User: The target is a disease resistance N-terminal domain-containing protein from grasses (Poaceae): MAPVVSASLGTLGPLLVKLTAFLAGECGCLKGVRREIRSLKSELTSMHAAVQKYTMLVDPDVEVKACISLVRELAYDIEDCVDKFIHQLGSGGRHGSFMDFFRKTAHRLKTLGSRRGITTKLMI

The starting binder is a nanobody, numbered sequentially along its chain: QLQLVESGGGLVQAGGSLRLSCTASGSAYGWGWFRQGPGKEREFVAYIFVDNGEDYYADSVKGRFTISRDNAKNTLYLQMNSLKSEDTAVYYCAALPIDRPDPLVWGKGTRVTVSS

The predicted pose of the binder on its target:
């Protein structure tokens, strides 16, 4: 398995579990952002499934590796943002900038998959 | 429609062991265990992705609990060892159906009580 595939799965898996656990919470503090986080989780789930298909490949082509690496970098940014959001809930912060980030990032993941055919290539 | 049925809860002394089971009526992308202790919010315990078998644990249960599955019986297990009083909770099986990413499907729960 190529190192970039292993590294990306190692980042995506824990993030999906974190989002799943977060959405499973019954805390009213999630009102206003729950839909955006759910959409983000949906796009990440699709990417996680697509990247898994490359676990059997020794050396995906350069273009596929670059896309998988970009997904990994986005996953780091998402995790950081979610951690800050959770911290700010404890401080009574606003949700507007987080909602924008979550919405934009879900779109970026969807576009990345569609533009390069990464979800199609990875799902085949 | 995906349905989940838990079993195996009960009363056990601290330091003891217990195994929970969850049988599913269909396929899931991933599934796992959550718990809700007295006066607490529901919290993550363990989760496993079906396709690649990656498993994940809450820090509070790492090294003590083991998630596993029997694909032939379409059953998920949670082996709980070295139980502590803080493990007392209703344990819920939860699954993400194969055909949609959200919301999770939940079982009715099984109660675990750890006595000191």
């Amino acid at each position: 398995m190529a190192p970039v595939v292993s590294a990306s799965l190692g980042t995506l898996g824990p993030l999906l579990v974190k989002l799943t656990a977060f959405l499973a919470g019954e805390c009213g503090c999630l009102k206003g952002v729950r839909r955006e986080i759910r959409s983000l989780k949906s796009e990440l789930t699709s990417m996680h499934a697509a990247v898994q298909k490359y676990t059997m490949l020794v050396d995906p082509d350069v273009e596929v590796k670059a896309c998988i690496s970009l997904v990994r970098e986005l996953a780091y940014d998402i995790e950081d943002c979610v951690d800050k959001f959770i911290h700010q809930l404890g401080s009574g912060g606003r949700h507007g900038s987080f909602m924008d980030f979550f919405r934009k990032t879900a779109h970026r993941l969807k576009t990345l998959g569609s533009r390069r055919g990464i979800t199609t290539k990875l799902m085949i | 429609q995906l349905q989940l049925v838990e079993s195996g809860g009960g009363l056990v002394q601290a330091g003891g062991s217990l195994r929970l089971s969850c049988t599913a009526s269909g396929s899931a992308y991933g599934w796992g265990w959550f718990r809700q202790g007295p006066g607490k919010e529901r919290e993550f315990v363990a989760y496993i992705f079906v396709d690649n078998g990656e498993d994940y644990y809450a820090d509070s249960v790492k090294g003590r609990f083991t998630i596993s599955r029997d694909n032939a019986k379409n059953t998920l297990y949670l082996q709980m060892n070295s139980l502590k009083s803080e493990d007392t909770a209703v344990y819920y099986c939860a699954a993400l159906p194969i055909d949609r990413p959200d919301p999770l499907v939940w079982g009715k729960g099984t109660r675990v009580t750890v006595s000191s």

Where do they meet?

Model: On a mostly helical surface of the target. The binder's F34, F44, Y47, F49, Y56, L104 and W106 cover a largely nonpolar stretch from target G13 to A24. Binder Y29 sits by target H48, while binder D102 and R42 form salt bridges. All structures and binding effects here are predicted rather than measured.

User: Take the start as the reference. Binder Y47 rests on target V17. Does Y to F at position 47 leave the target bound more firmly?

Model: No, about as firmly, by prediction. F47 still rests on V17, suggesting that the ring makes this contact and the hydroxyl is dispensable.

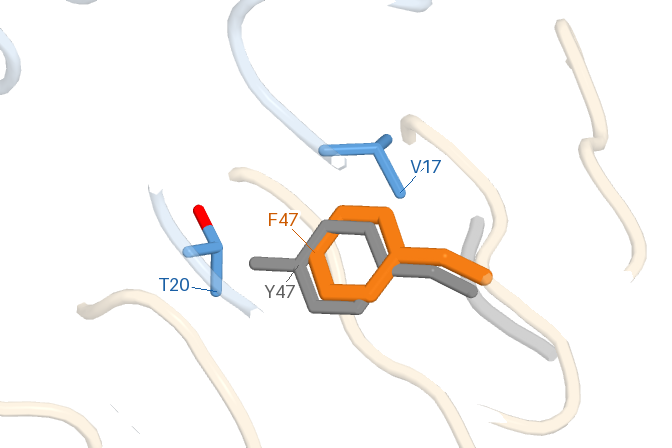
Y to F at position 47 beside target V17 and T20, with the old side chain gray, the new orange and the target blue. Dashes in these pictures mark polar contacts in a single prediction; a bond that most other predictions lack is treated as absent in the text.

User: Binder N52 grazes target H48 and Q52, and binder Y56 covers target G13, P14 and V17. Does N to K at position 52 with Y to M at position 56 make a stronger binder?

Model: No, it is predicted to be far weaker, with no reliable pose. Losing a flat ring against the helix may hurt, but neither swap is tested alone.

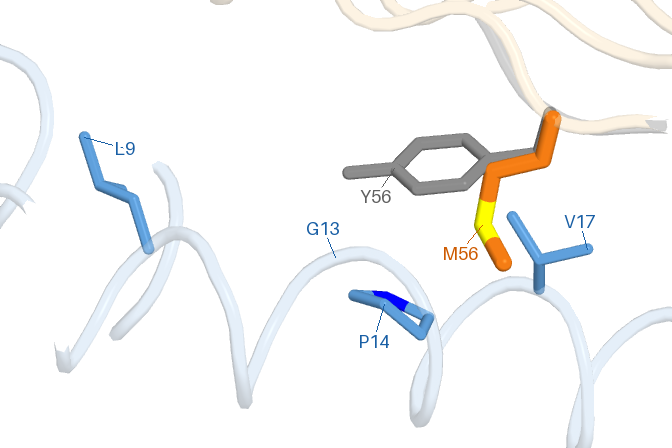
Y to M at position 56, overlaid on the reference pose near target G13, P14 and V17.

User: Binder D102 forms salt bridges with target R38 and K41. How would you classify D to Y at position 102?

Model: Strongly affinity-reducing in the model, which cannot place the mutant with confidence. A bulky, neutral ring probably makes a poor substitute for a small acid beside two positive charges.

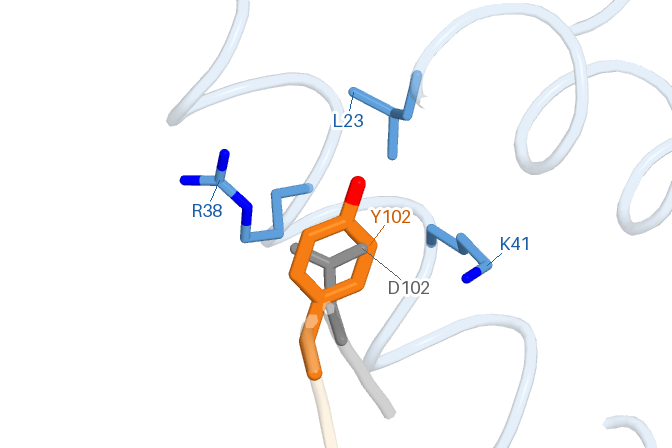
D to Y at position 102, overlaid on the reference pose near target R38 and K41.

User: Binder E54 has no consistent target contact. Which way, if any, does E to Q at position 54 move binding?

Model: Sharply downward, the prediction says, and no dependable pose emerges. The swap removes a charge while keeping the shape, but the contacts do not explain the loss.

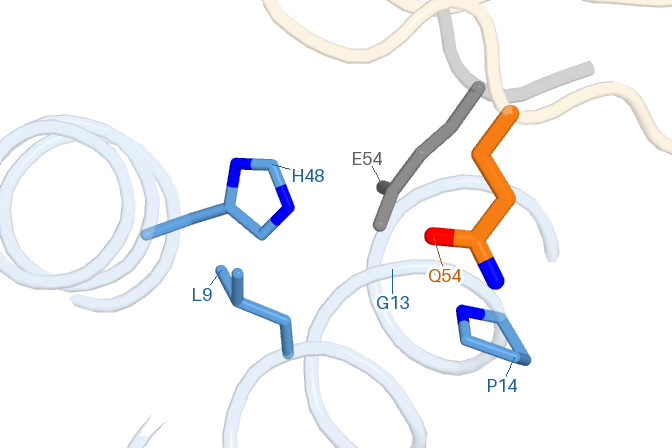
E to Q at position 54, with target L9, G13, P14 and H48.

User: Binder Y29 lies against target T45 and A49, hydrogen bonding to H48 and the A49 backbone. Does Y to K at position 29 tighten the hold?

Model: No, the expected hold is far looser and the placement uncertain. Flexible lysine presumably cannot reproduce tyrosine's combination of ring packing and hydrogen bonds.

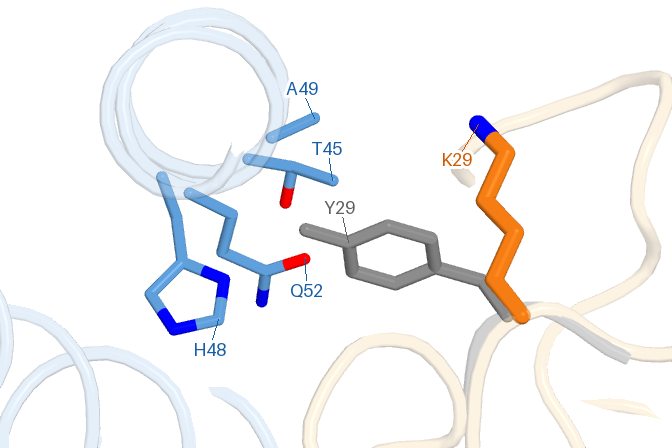
Y to K at position 29, overlaid on the reference pose near target T45, H48 and A49.

User: Binder F49 contacts target G13, L16, V17 and H48, while binder D51 brushes target Q52. Is the mutant with F to K at position 49 and D to E at position 51 stronger?

Model: No, far weaker as modelled, without a trustworthy pose. Putting a charge on a nonpolar patch is a plausible cause, though this pair alone cannot assign blame.

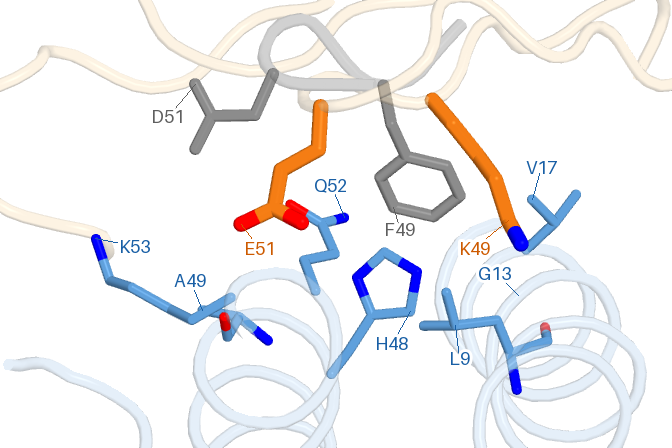
F to K at position 49 and D to E at position 51, overlaid on the reference pose near target V17, H48 and Q52.

User: Then classify D to E at position 51 alone, starting from that same faint contact with target Q52.

Model: Affinity-enhancing, by prediction, and this mutant becomes the reference. E51 now packs against Q52, probably because the extra methylene extends its reach. That points to binder K49 as the problem in the preceding pair.

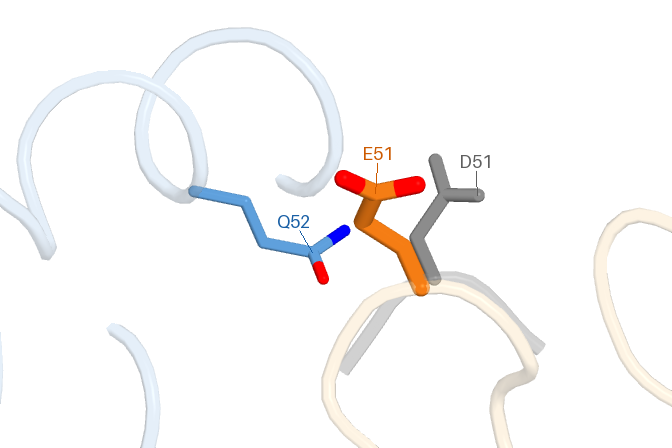
D to E at position 51 beside target Q52.

User: Binder P103 makes no lasting target contact. Where does P to E at position 103 take binding?

Model: Far downward in the computation, leaving the pose unresolved. Proline may restrain the loop carrying binder D102 in this reference, but the contacts offer no explanation.

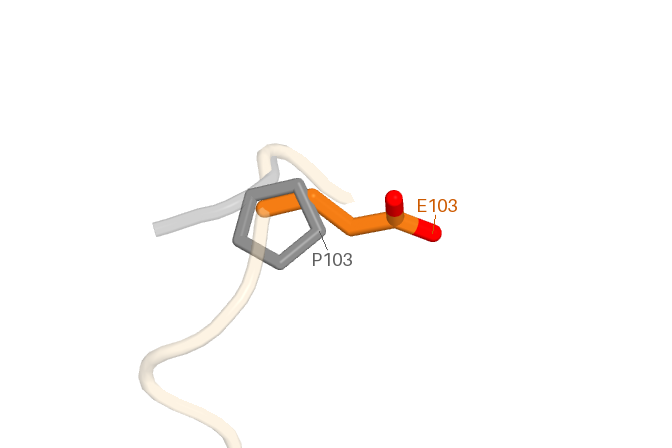
P to E at position 103, overlaid on the reference pose with no target residue close enough to draw.

User: Binder I98 also lacks a steady partner. I'm curious whether I to T at position 98 holds the target more firmly.

Model: Yes, more firmly, as predicted, so T98 joins E51 in the reference. It has no steady target contact either. A smaller, more polar residue might suit the loop, but that is conjecture.

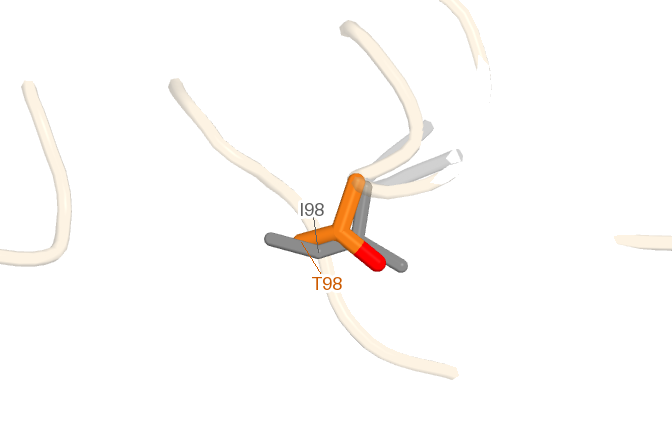
I to T at position 98, with no target residue close enough to draw.

User: Back to binder F49, on target G13, L16, V17 and H48. Does F to M at position 49 give a stronger binder?

Model: No, a far weaker one in the model, with no convincing placement. Methionine is nonpolar too, so the patch seems to need the ring's shape as well.

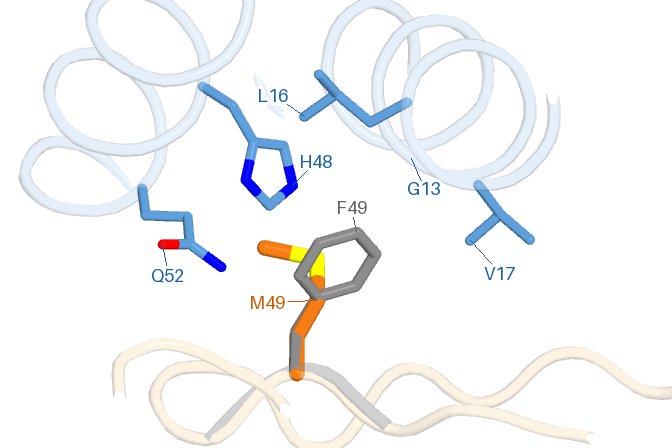
F to M at position 49, overlaid on the reference pose near target G13, L16, V17 and H48.

User: Binder Y29 now hydrogen bonds to target Q52 as well as contacting T45, H48 and A49, and binder L104 touches target T20. Classify Y to L at position 29 with L to R at position 104.

Model: Predicted to be strongly affinity-reducing, with no reliable pose. Leucine lacks tyrosine's hydroxyl and ring, and arginine brings charge to a packing contact. Either could be responsible.

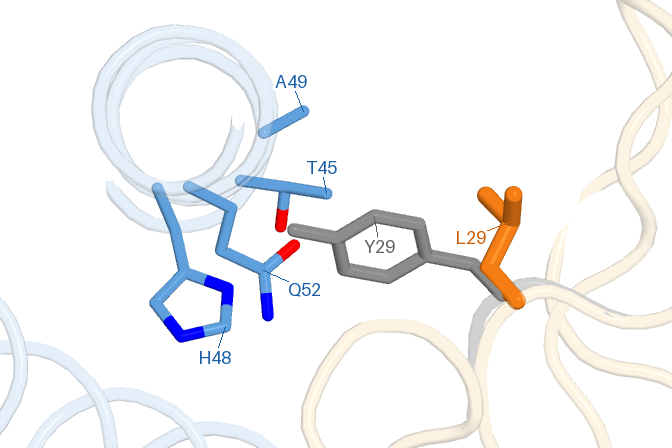
Y to L at position 29, overlaid on the reference pose near target T45, H48, A49 and Q52.

User: Binder D102 still pairs with target R38 and K41. In what direction does D to Y at position 102 move binding in the current reference?

Model: Steeply downward again, by computation, and the pose is uncertain. Binder E51 and T98 apparently cannot make up for replacing the acid.

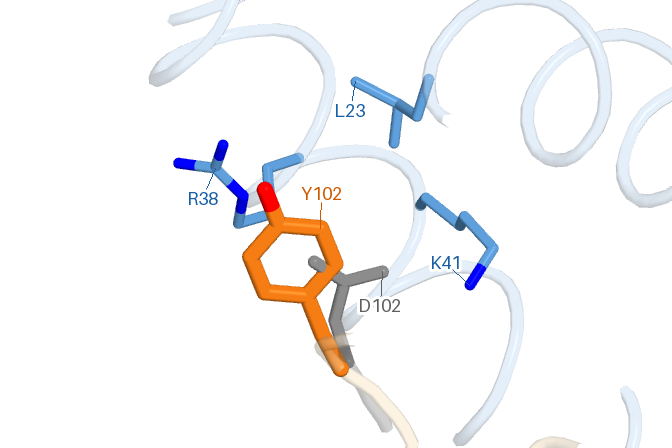
D to Y at position 102, overlaid on the reference pose near target L23, R38 and K41.

User: Does Y to E at position 29, replacing the ring on target T45, H48 and A49, give a firmer grip?

Model: No, the predicted grip is much less firm, with no settled pose. Glutamate can accept hydrogen bonds, so polarity alone seems insufficient here.

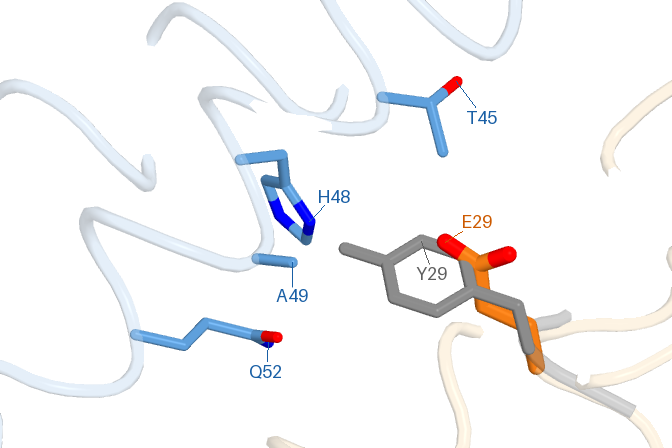
Y to E at position 29 beside target T45, H48, A49 and Q52.

User: Binder E54 now just skims target L9. Is the mutant with E to F at position 54 stronger?

Model: No, it is expected to be far weaker and cannot be placed reliably. Both glutamine and phenylalanine remove the negative charge, which may matter in a way the contacts do not show.

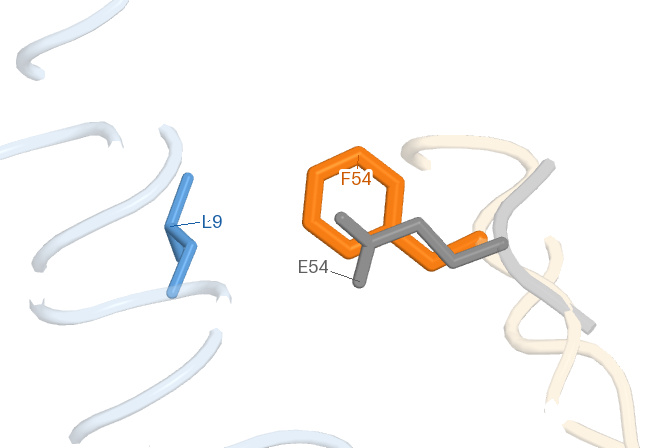
E to F at position 54 beside target L9.

User: How does Y to V at position 29 classify, given that ring's contacts with target T45, H48 and A49?

Model: Strongly affinity-reducing as modelled, with the pose in doubt. Valine is probably too short, and like the other replacements here it lacks a hydroxyl-bearing ring.

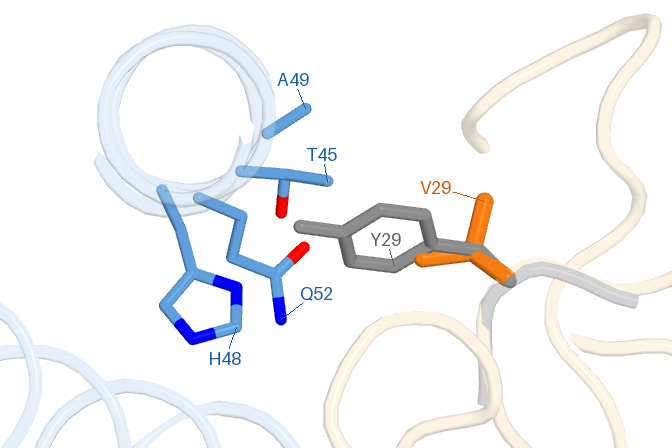
Y to V at position 29, overlaid on the reference pose near target T45, H48, A49 and Q52.

User: Binder F49 covers the patch around target V17, and binder L96 scarcely reaches target K41 and T45. Which way does binding go with F to R at position 49 and L to Y at position 96?

Model: Far downward in the prediction, with no dependable pose. Losing F49 could account for it, as with lysine and methionine, so the effect of Y96 remains unknown.

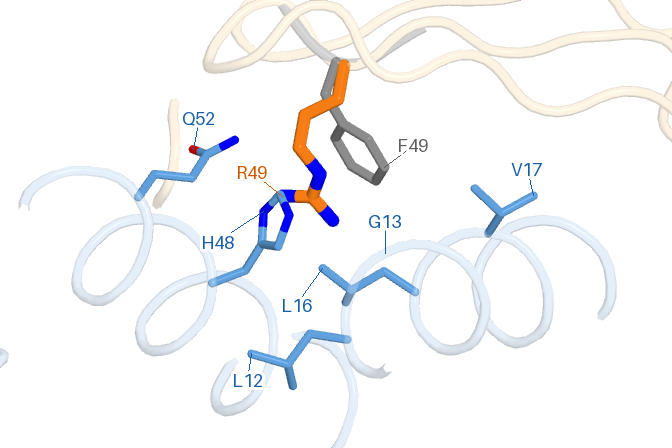
F to R at position 49, overlaid on the reference pose near target G13, L16, V17 and H48.

User: Binder L96 only grazes target K41 and T45, and binder P103 has no steady partner. Does L to T at position 96 with P to E at position 103 bind the target more firmly?

Model: Yes, more firmly in the model, and this becomes the reference. T96 packs against target K41 and hydrogen bonds to it, the E103 backbone also bonds to K41, and binder P101 gains contact with target T45. E103 alone fares badly in an earlier reference, so T96, T98 or both may let the loop accommodate it. Neither new swap can take sole credit.

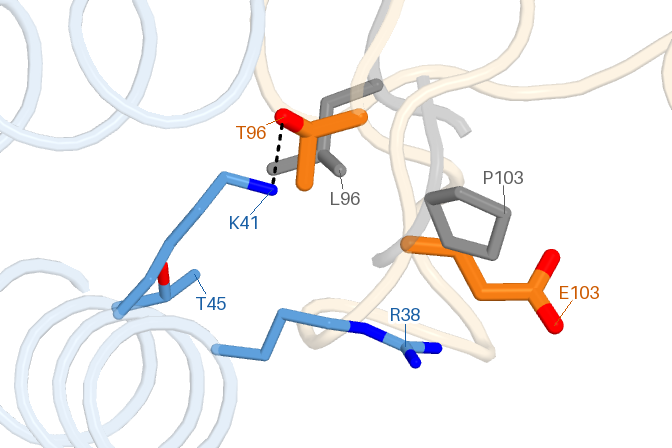
L to T at position 96 and P to E at position 103 beside target R38, K41 and T45.

User: Which design ranks highest overall?

Model: The one carrying E51, T96, T98 and E103, predicted to bind far better than the start, with a confidently modelled interface: QLQLVESGGGLVQAGGSLRLSCTASGSAYGWGWFRQGPGKEREFVAYIFVENGEDYYADSVKGRFTISRDNAKNTLYLQMNSLKSEDTAVYYCAATPTDRPDELVWGKGTRVTVSS

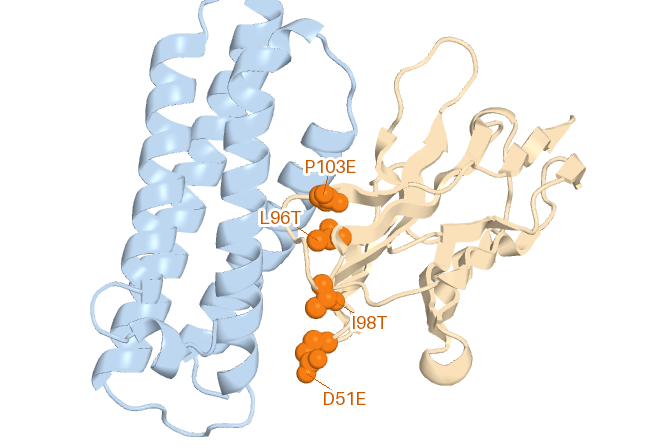
The final complex, with the target pale blue, the binder pale orange and side chains that differ from the start as orange spheres.

User: What does this target want from a binder?

Model: The predictions favor aromatic rings on its helices: binder F49 on the patch around target V17, and binder Y29 packing and hydrogen bonding around target H48. Binder position 47 accepts Y or F, while the case for Y56 rests on its contacts and a double swap.

They also favor polar partners: binder E51 against target Q52, and T96 with E103 around target K41, alongside binder T98. Binder D102 stays, although in the final model it meets target R38 through packing and a backbone hydrogen bond rather than a salt bridge.

In the binder, the predictions argue against nonaromatic residues at 29 or 49, tyrosine at 102, removing the acid at 54, and introducing E103 without the accompanying loop swaps.